# Shaping a nanobody against a bacterial DNA repair protein

The target is a methylated-DNA--protein-cysteine methyltransferase from Alphaproteobacteria, a type of protein that repairs alkylated DNA.

Target sequence: MPDVISVETPIGLLFARGSDAITHLGWTKKVKSSPNALLREAQRQIEAYFQGELKRFDLPLLPQGTSFQCQIWQHLKSIPYGNTVSYGALGATLSTSARAIGGACGANPIPLLIPCHRIVGQDGHLTGYSGGNGLQTKKQLLLLEKRYLNNSRSAPTQ

Starting nanobody: DVQLVESGGGSVQAGGSLRLSCAASGKTLLIKTMGWFRQAPGKEREGVAAGLVLFTNTYYADSVKGRFTVSLDNAENTVYLQMNSLKPEDTALYYCAAKNSYYGSKLKPEEYNYWGQGTQVTVSS

The target's site combines a loop around Pro10 with two helical stretches, one carrying Glu47, Phe50 and Gln51, the other running from Gln136 to Tyr148. Nanobody residues are numbered sequentially along the chain.

Every structure and outcome here is computed, not measured. Each trial alters the parent, meaning the best design so far.

## Trial 1: L29Q, L54I, S101G

The binder's Leu29 (CDR1) rests against the target's Arg147 and Tyr148, Leu54 (CDR2) meets Leu144 and Arg147, and Ser101 (CDR3) grazes Gln51. Basically, these changes push predicted binding downward.

Ile54 adds the target's Leu143, but Gln29 keeps only a backbone hydrogen bond to Tyr148. Losing leucine's nonpolar contact may be the cost.

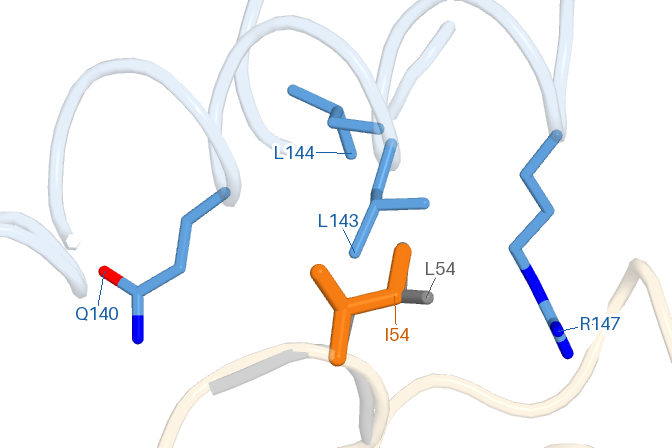
L54I near the target's Leu143, Leu144 and Arg147, with the old side chain gray, the new one orange and target residues blue. The close-ups each come from a single predicted structure, whose polar contacts are dashed; the discussion ignores those that don't recur across predictions.

## Trial 2: I31V

Ile31, in CDR1, only brushes the target's Arg147 and Tyr148. With I31V, the target is predicted to be held more tightly, so this becomes the parent.

Val31 makes a backbone hydrogen bond to Arg147, and the binder's Asn57 gains one to the backbone of the target's Pro10. The loops may simply be settling differently.

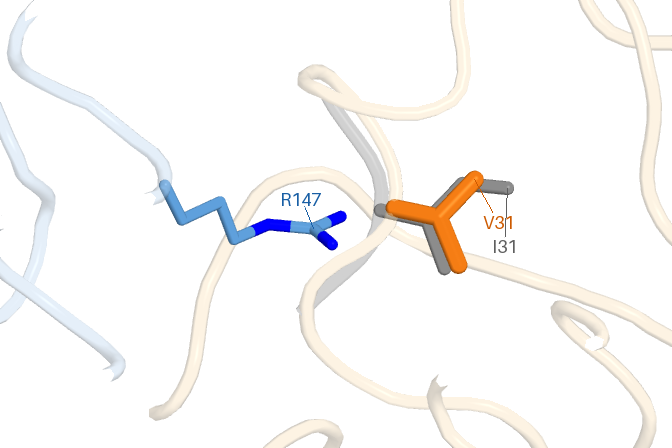
I31V beside the target's Arg147.

## Trial 3: V31W, Y102V

Val31 bonds to the target's Arg147, while Tyr102 (CDR3) covers Pro10 and Phe50 and makes a backbone hydrogen bond to Gln51. In the model, this form performs worse than the parent.

Trp31 loses the bond and Val102 no longer reaches Phe50, either of which could matter.

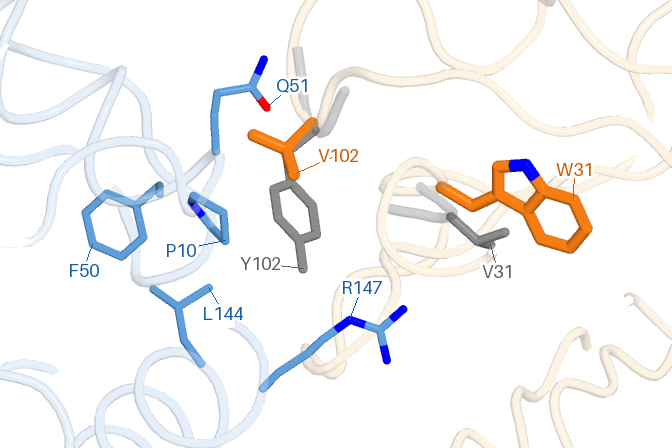
Y102V and V31W with the target's Pro10, Phe50, Gln51 and Arg147.

## Trial 4: L29F, Y103P

Leu29 sits on the target's Arg147 and Tyr148, and Tyr103 (CDR3) lies against Glu47 and Gln51. The prediction is a far worse binder.

The nanobody cannot be placed reliably. Proline might distort CDR3, or phenylalanine might crowd CDR1.

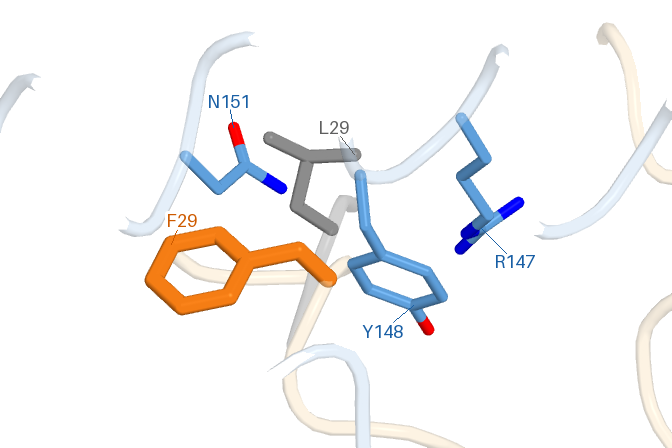
L29F near the target's Arg147 and Tyr148.

## Trial 5: T28Y, V53W, N57L

Thr28 (CDR1) bonds through its backbone to the target's Arg147. In CDR2, Val53 skims Arg147 and Asn57 bonds to Pro10. For predicted binding, the trio is strongly detrimental.

The new rings add no contacts, and the binder's Phe55 leaves the target's Phe50. Leu57 still touches Pro10 but has no amide to hydrogen-bond with, a plausible part of the loss.

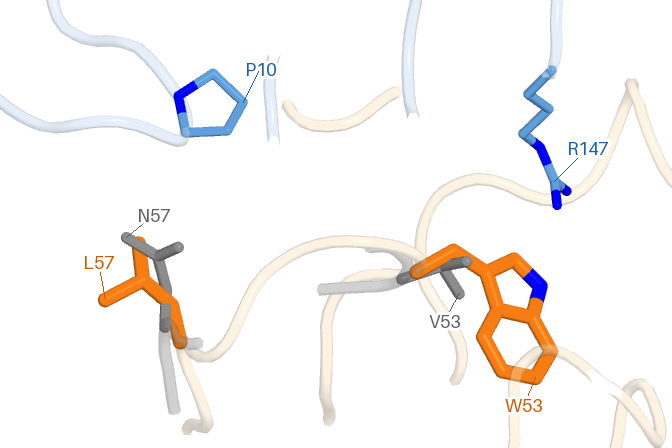
N57L and V53W with the target's Pro10 and Arg147.

## Trial 6: F55I

Phe55, in CDR2, nestles among the target's Pro10, Ile11, Phe50 and Gln140. F55I appears highly damaging to computed binding.

No dependable binding position emerges. Isoleucine is also hydrophobic, so the ring's size and flat shape probably matter.

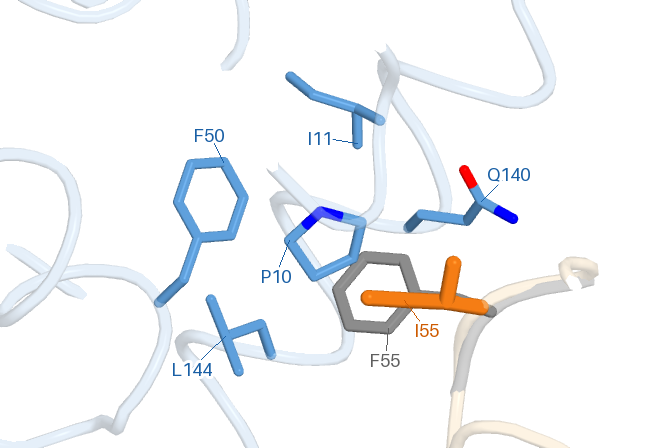
F55I laid onto the parent's pose, among the target's Pro10, Ile11, Phe50 and Gln140.

## Trial 7: S101E, Y102M

Ser101 now hydrogen-bonds to the target's Gln51, and Tyr102 covers Pro10 and Phe50. Together, the changes lower predicted binding.

Both replacements keep those contacts, although the binder's Val31 loses its bond to the target's Arg147. Flexible methionine may fit less snugly than a ring.

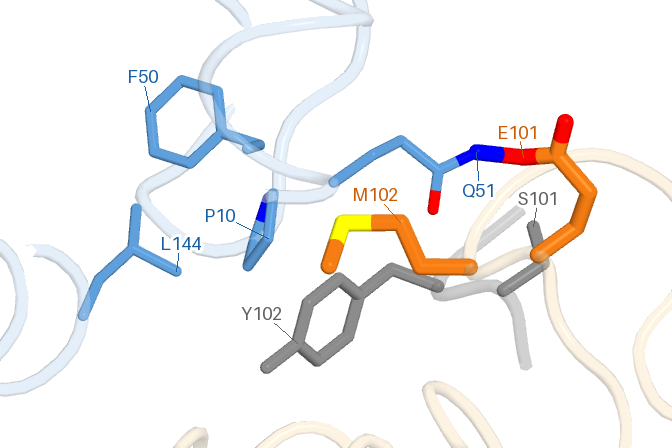
Y102M and S101E by the target's Pro10, Phe50 and Gln51.

## Trial 8: Y102F

This change removes just the hydroxyl from Tyr102, which contacts the target's Pro10, Phe50 and Gln51. Should it be adopted, the target is expected to be held about equally tightly. The parent stays.

Phe102 keeps the same contacts, though the binder's Phe55 slips off the target's Phe50. The hydroxyl seems dispensable.

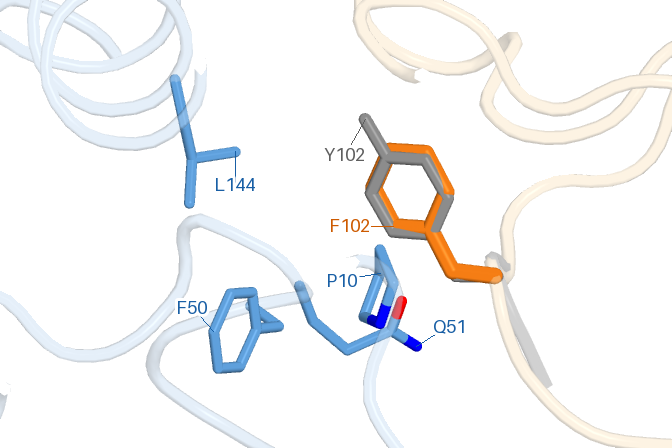
Y102F against the target's Pro10, Phe50 and Gln51.

## Trial 9: K32R, L52G, S101D

Lys32 (CDR1) and Ser101 both meet the target's Gln51, while Leu52 (CDR2) leans on Pro10. This form is predicted to perform far worse than the parent.

Its placement is too uncertain to read contacts from. Glycine may leave a gap beside Pro10, but any of the changes could be responsible.

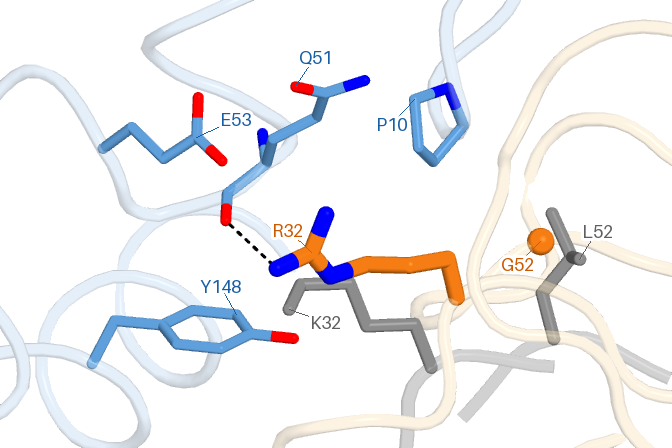
K32R and L52G near the target's Pro10, Gln51 and Tyr148.

## Trial 10: K32R, Y102E

Lys32 touches the target's Gln51, and Tyr102 lies over Pro10 and Phe50. The model points to a much weaker binder.

No trustworthy complex forms. Burying glutamate against nonpolar residues would be costly, though Arg32, shared with the previous trial, is also suspect.

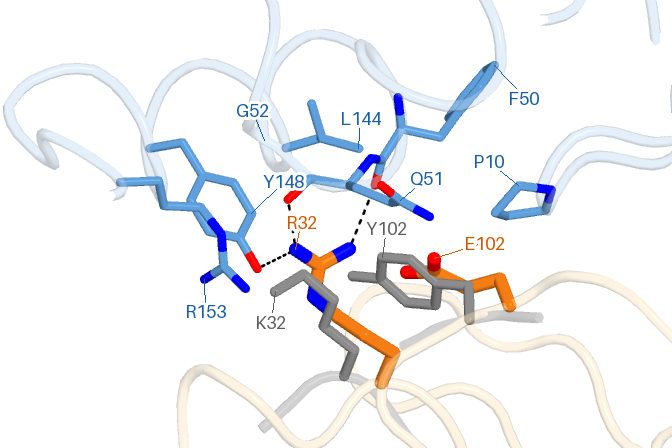
K32R and Y102E around the target's Pro10, Phe50, Gln51 and Tyr148.

## Trial 11: V31W, Y103Q

Val31 bonds to the target's Arg147, and Tyr103 flanks Glu47 and Gln51. For modelled binding, the pair is very harmful.

The nanobody's position is unresolved. Trp31 still allowed a complex in trial 3, which hints that the missing ring at 103 contributes.

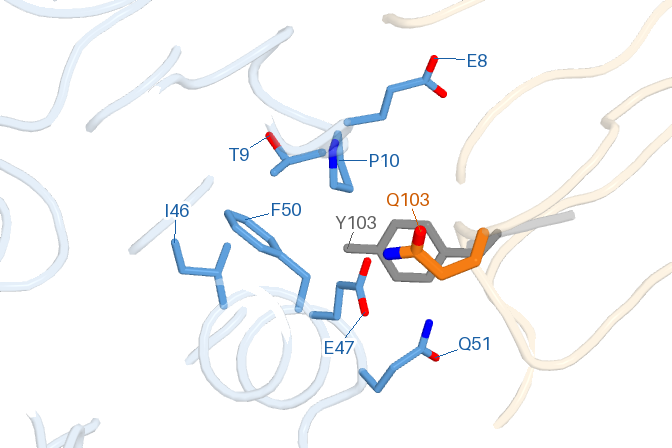
Y103Q near the target's Pro10, Glu47, Phe50 and Gln51.

## Trial 12: V31I, Y103F, N113D

Val31 bonds to the target's Arg147, Tyr103 meets Glu47 and Gln51, and Asn113 (CDR3) has no lasting contact. The combination appears beneficial to predicted binding and becomes the parent.

The restored Ile31 keeps the backbone bond, so that bond does not require valine. Asp113 stays off the interface, while Phe103 adds the target's Pro10 and Phe50. A less polar ring may suit that patch, though its effect is not isolated.

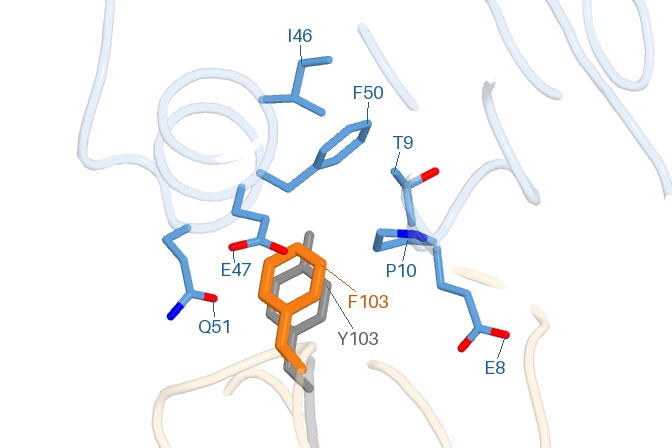
Y103F with the target's Pro10, Glu47, Phe50 and Gln51.

## Trial 13: L54A, Y102F

Leu54 presses against the target's Leu144 and Arg147, and Tyr102 against Pro10 and Phe50. These changes send predicted binding sharply downward.

Phe102 keeps its contacts, but Ala54 only grazes Gln140 and Arg147. The binder's Leu29 and Asn100 also lose backbone bonds to the target. Since Y102F alone was neutral on an earlier parent, shrinking Leu54 is the likelier cause.

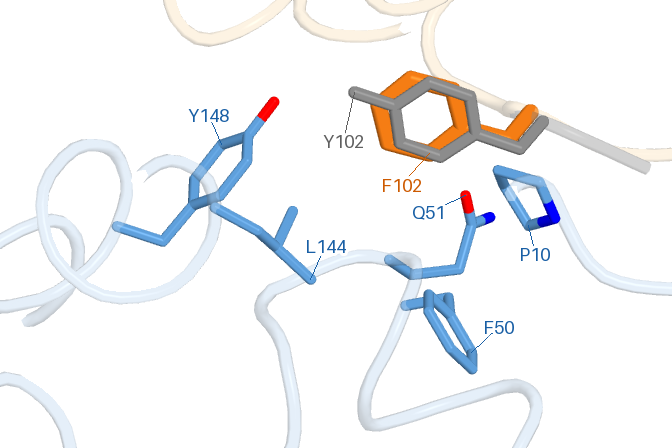
Y102F beside the target's Pro10, Phe50 and Gln51.

## Trial 14: I31V, L52I

Ile31 bonds to the target's Arg147, and Leu52 touches Pro10. With both changes, the predicted hold is weaker.

The contacts persist and do not explain the drop. Valine helped in trial 2, so isoleucine's branching at 52 may be the problem.

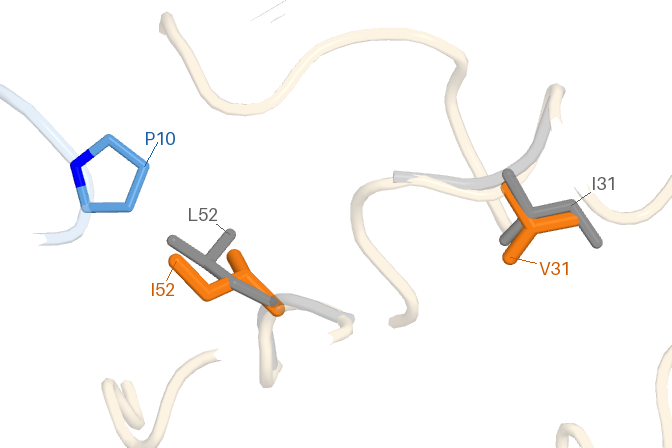
I31V and L52I with the target's Pro10.

## Trial 15: T28Q

Thr28 makes a backbone hydrogen bond to the target's Arg147. The T28Q form is computed to be on a par with the parent, which stays.

Gln28 keeps the bond, presumably because it needs no particular side chain.

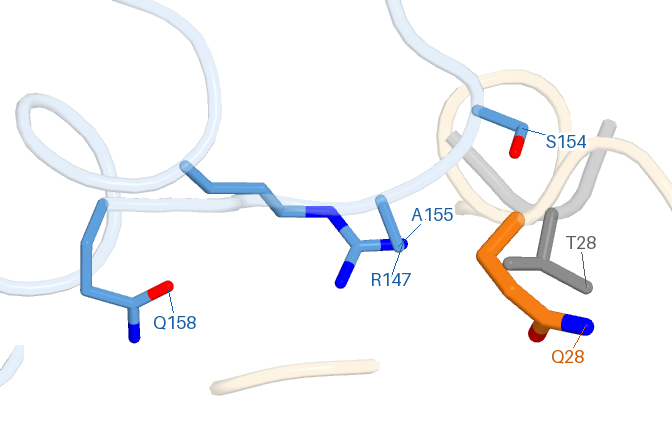
T28Q near the target's Arg147.

## Trial 16: F103I

Phe103 spans the target's Pro10, Glu47, Phe50 and Gln51. F103I is predicted to be a far worse binder.

Ile103 touches only Glu8, and the binder's Asn57 loses its bond to the target's Pro10. The binder's Lys32 gains hydrogen bonds and its Lys106 forms a salt bridge to the target's Glu8, but these apparently cannot replace the ring.

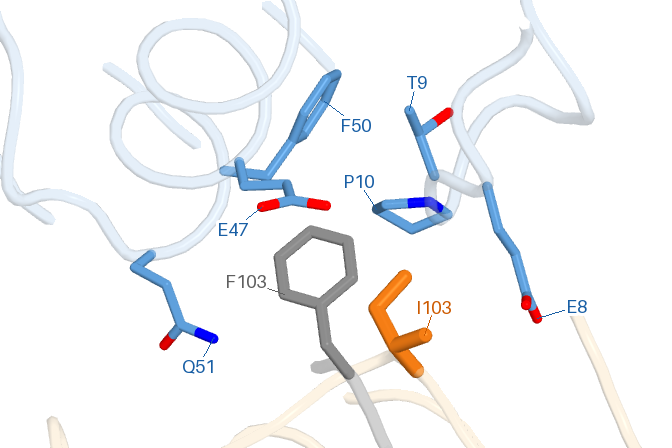
F103I by the target's Glu8, Pro10, Glu47, Phe50 and Gln51.

## Trial 17: N100K, Y102F

Asn100 (CDR3) and Tyr102 both bond through their backbones to the target's Gln51, and Tyr102 also covers Pro10 and Phe50. For predicted binding, the pair is beneficial and is kept.

Those contacts survive, while the binder's Ile31 loses its bond to the target's Arg147, so contacts do not explain the gain. The earlier neutrality of Y102F hints at Lys100, which is never tested alone.

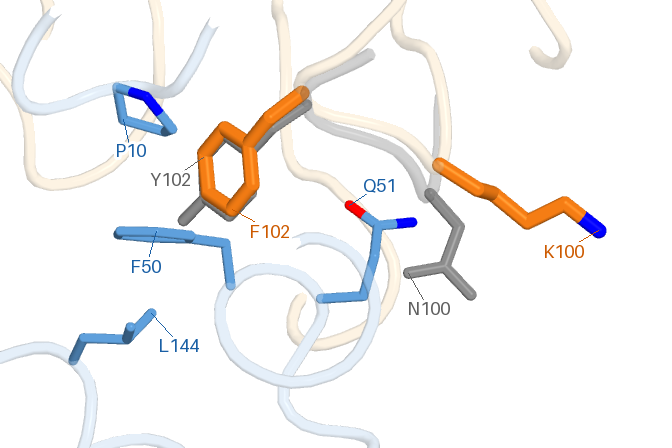
Y102F and N100K with the target's Pro10, Phe50 and Gln51.

## What this target wants

The best design comes from trial 17 and carries N100K, Y102F, Y103F and N113D. It is predicted to bind far better than the start, with a confidently modelled interface.

Final nanobody: DVQLVESGGGSVQAGGSLRLSCAASGKTLLIKTMGWFRQAPGKEREGVAAGLVLFTNTYYADSVKGRFTVSLDNAENTVYLQMNSLKPEDTALYYCAAKKSFFGSKLKPEEYDYWGQGTQVTVSS

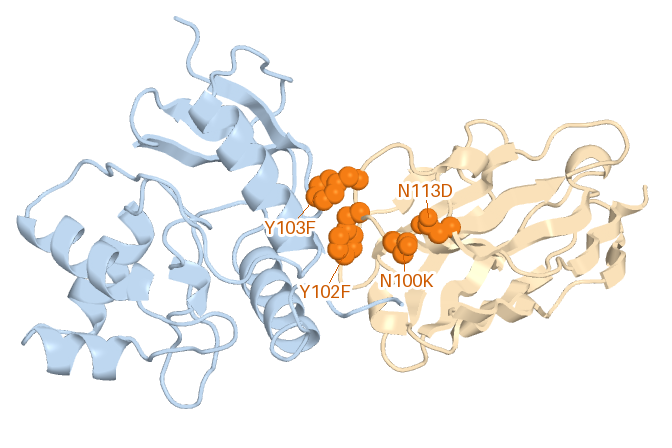
The final complex, with the target pale blue, the binder pale orange and side chains that differ from the start as orange spheres.

The predictions favor aromatic rings at binder positions 55, 102 and 103, gathered around the target's Pro10 and Phe50. The evidence is clearest at 55 and 103, where isoleucine alone causes a large predicted loss. Position 102 accepts tyrosine or phenylalanine.

Around that core, they favor leucines at 29 and 54 against the target's Leu144 to Tyr148 stretch, Leu52 and Asn57 against Pro10, and Lys32 beside Gln51, although these preferences rest on combined changes. Binder positions 28 and 100 bond through the backbone and look more tolerant.

The models argue against trading the rings for smaller or polar side chains, shrinking those leucines, or expecting new polar bonds to make up for a lost ring.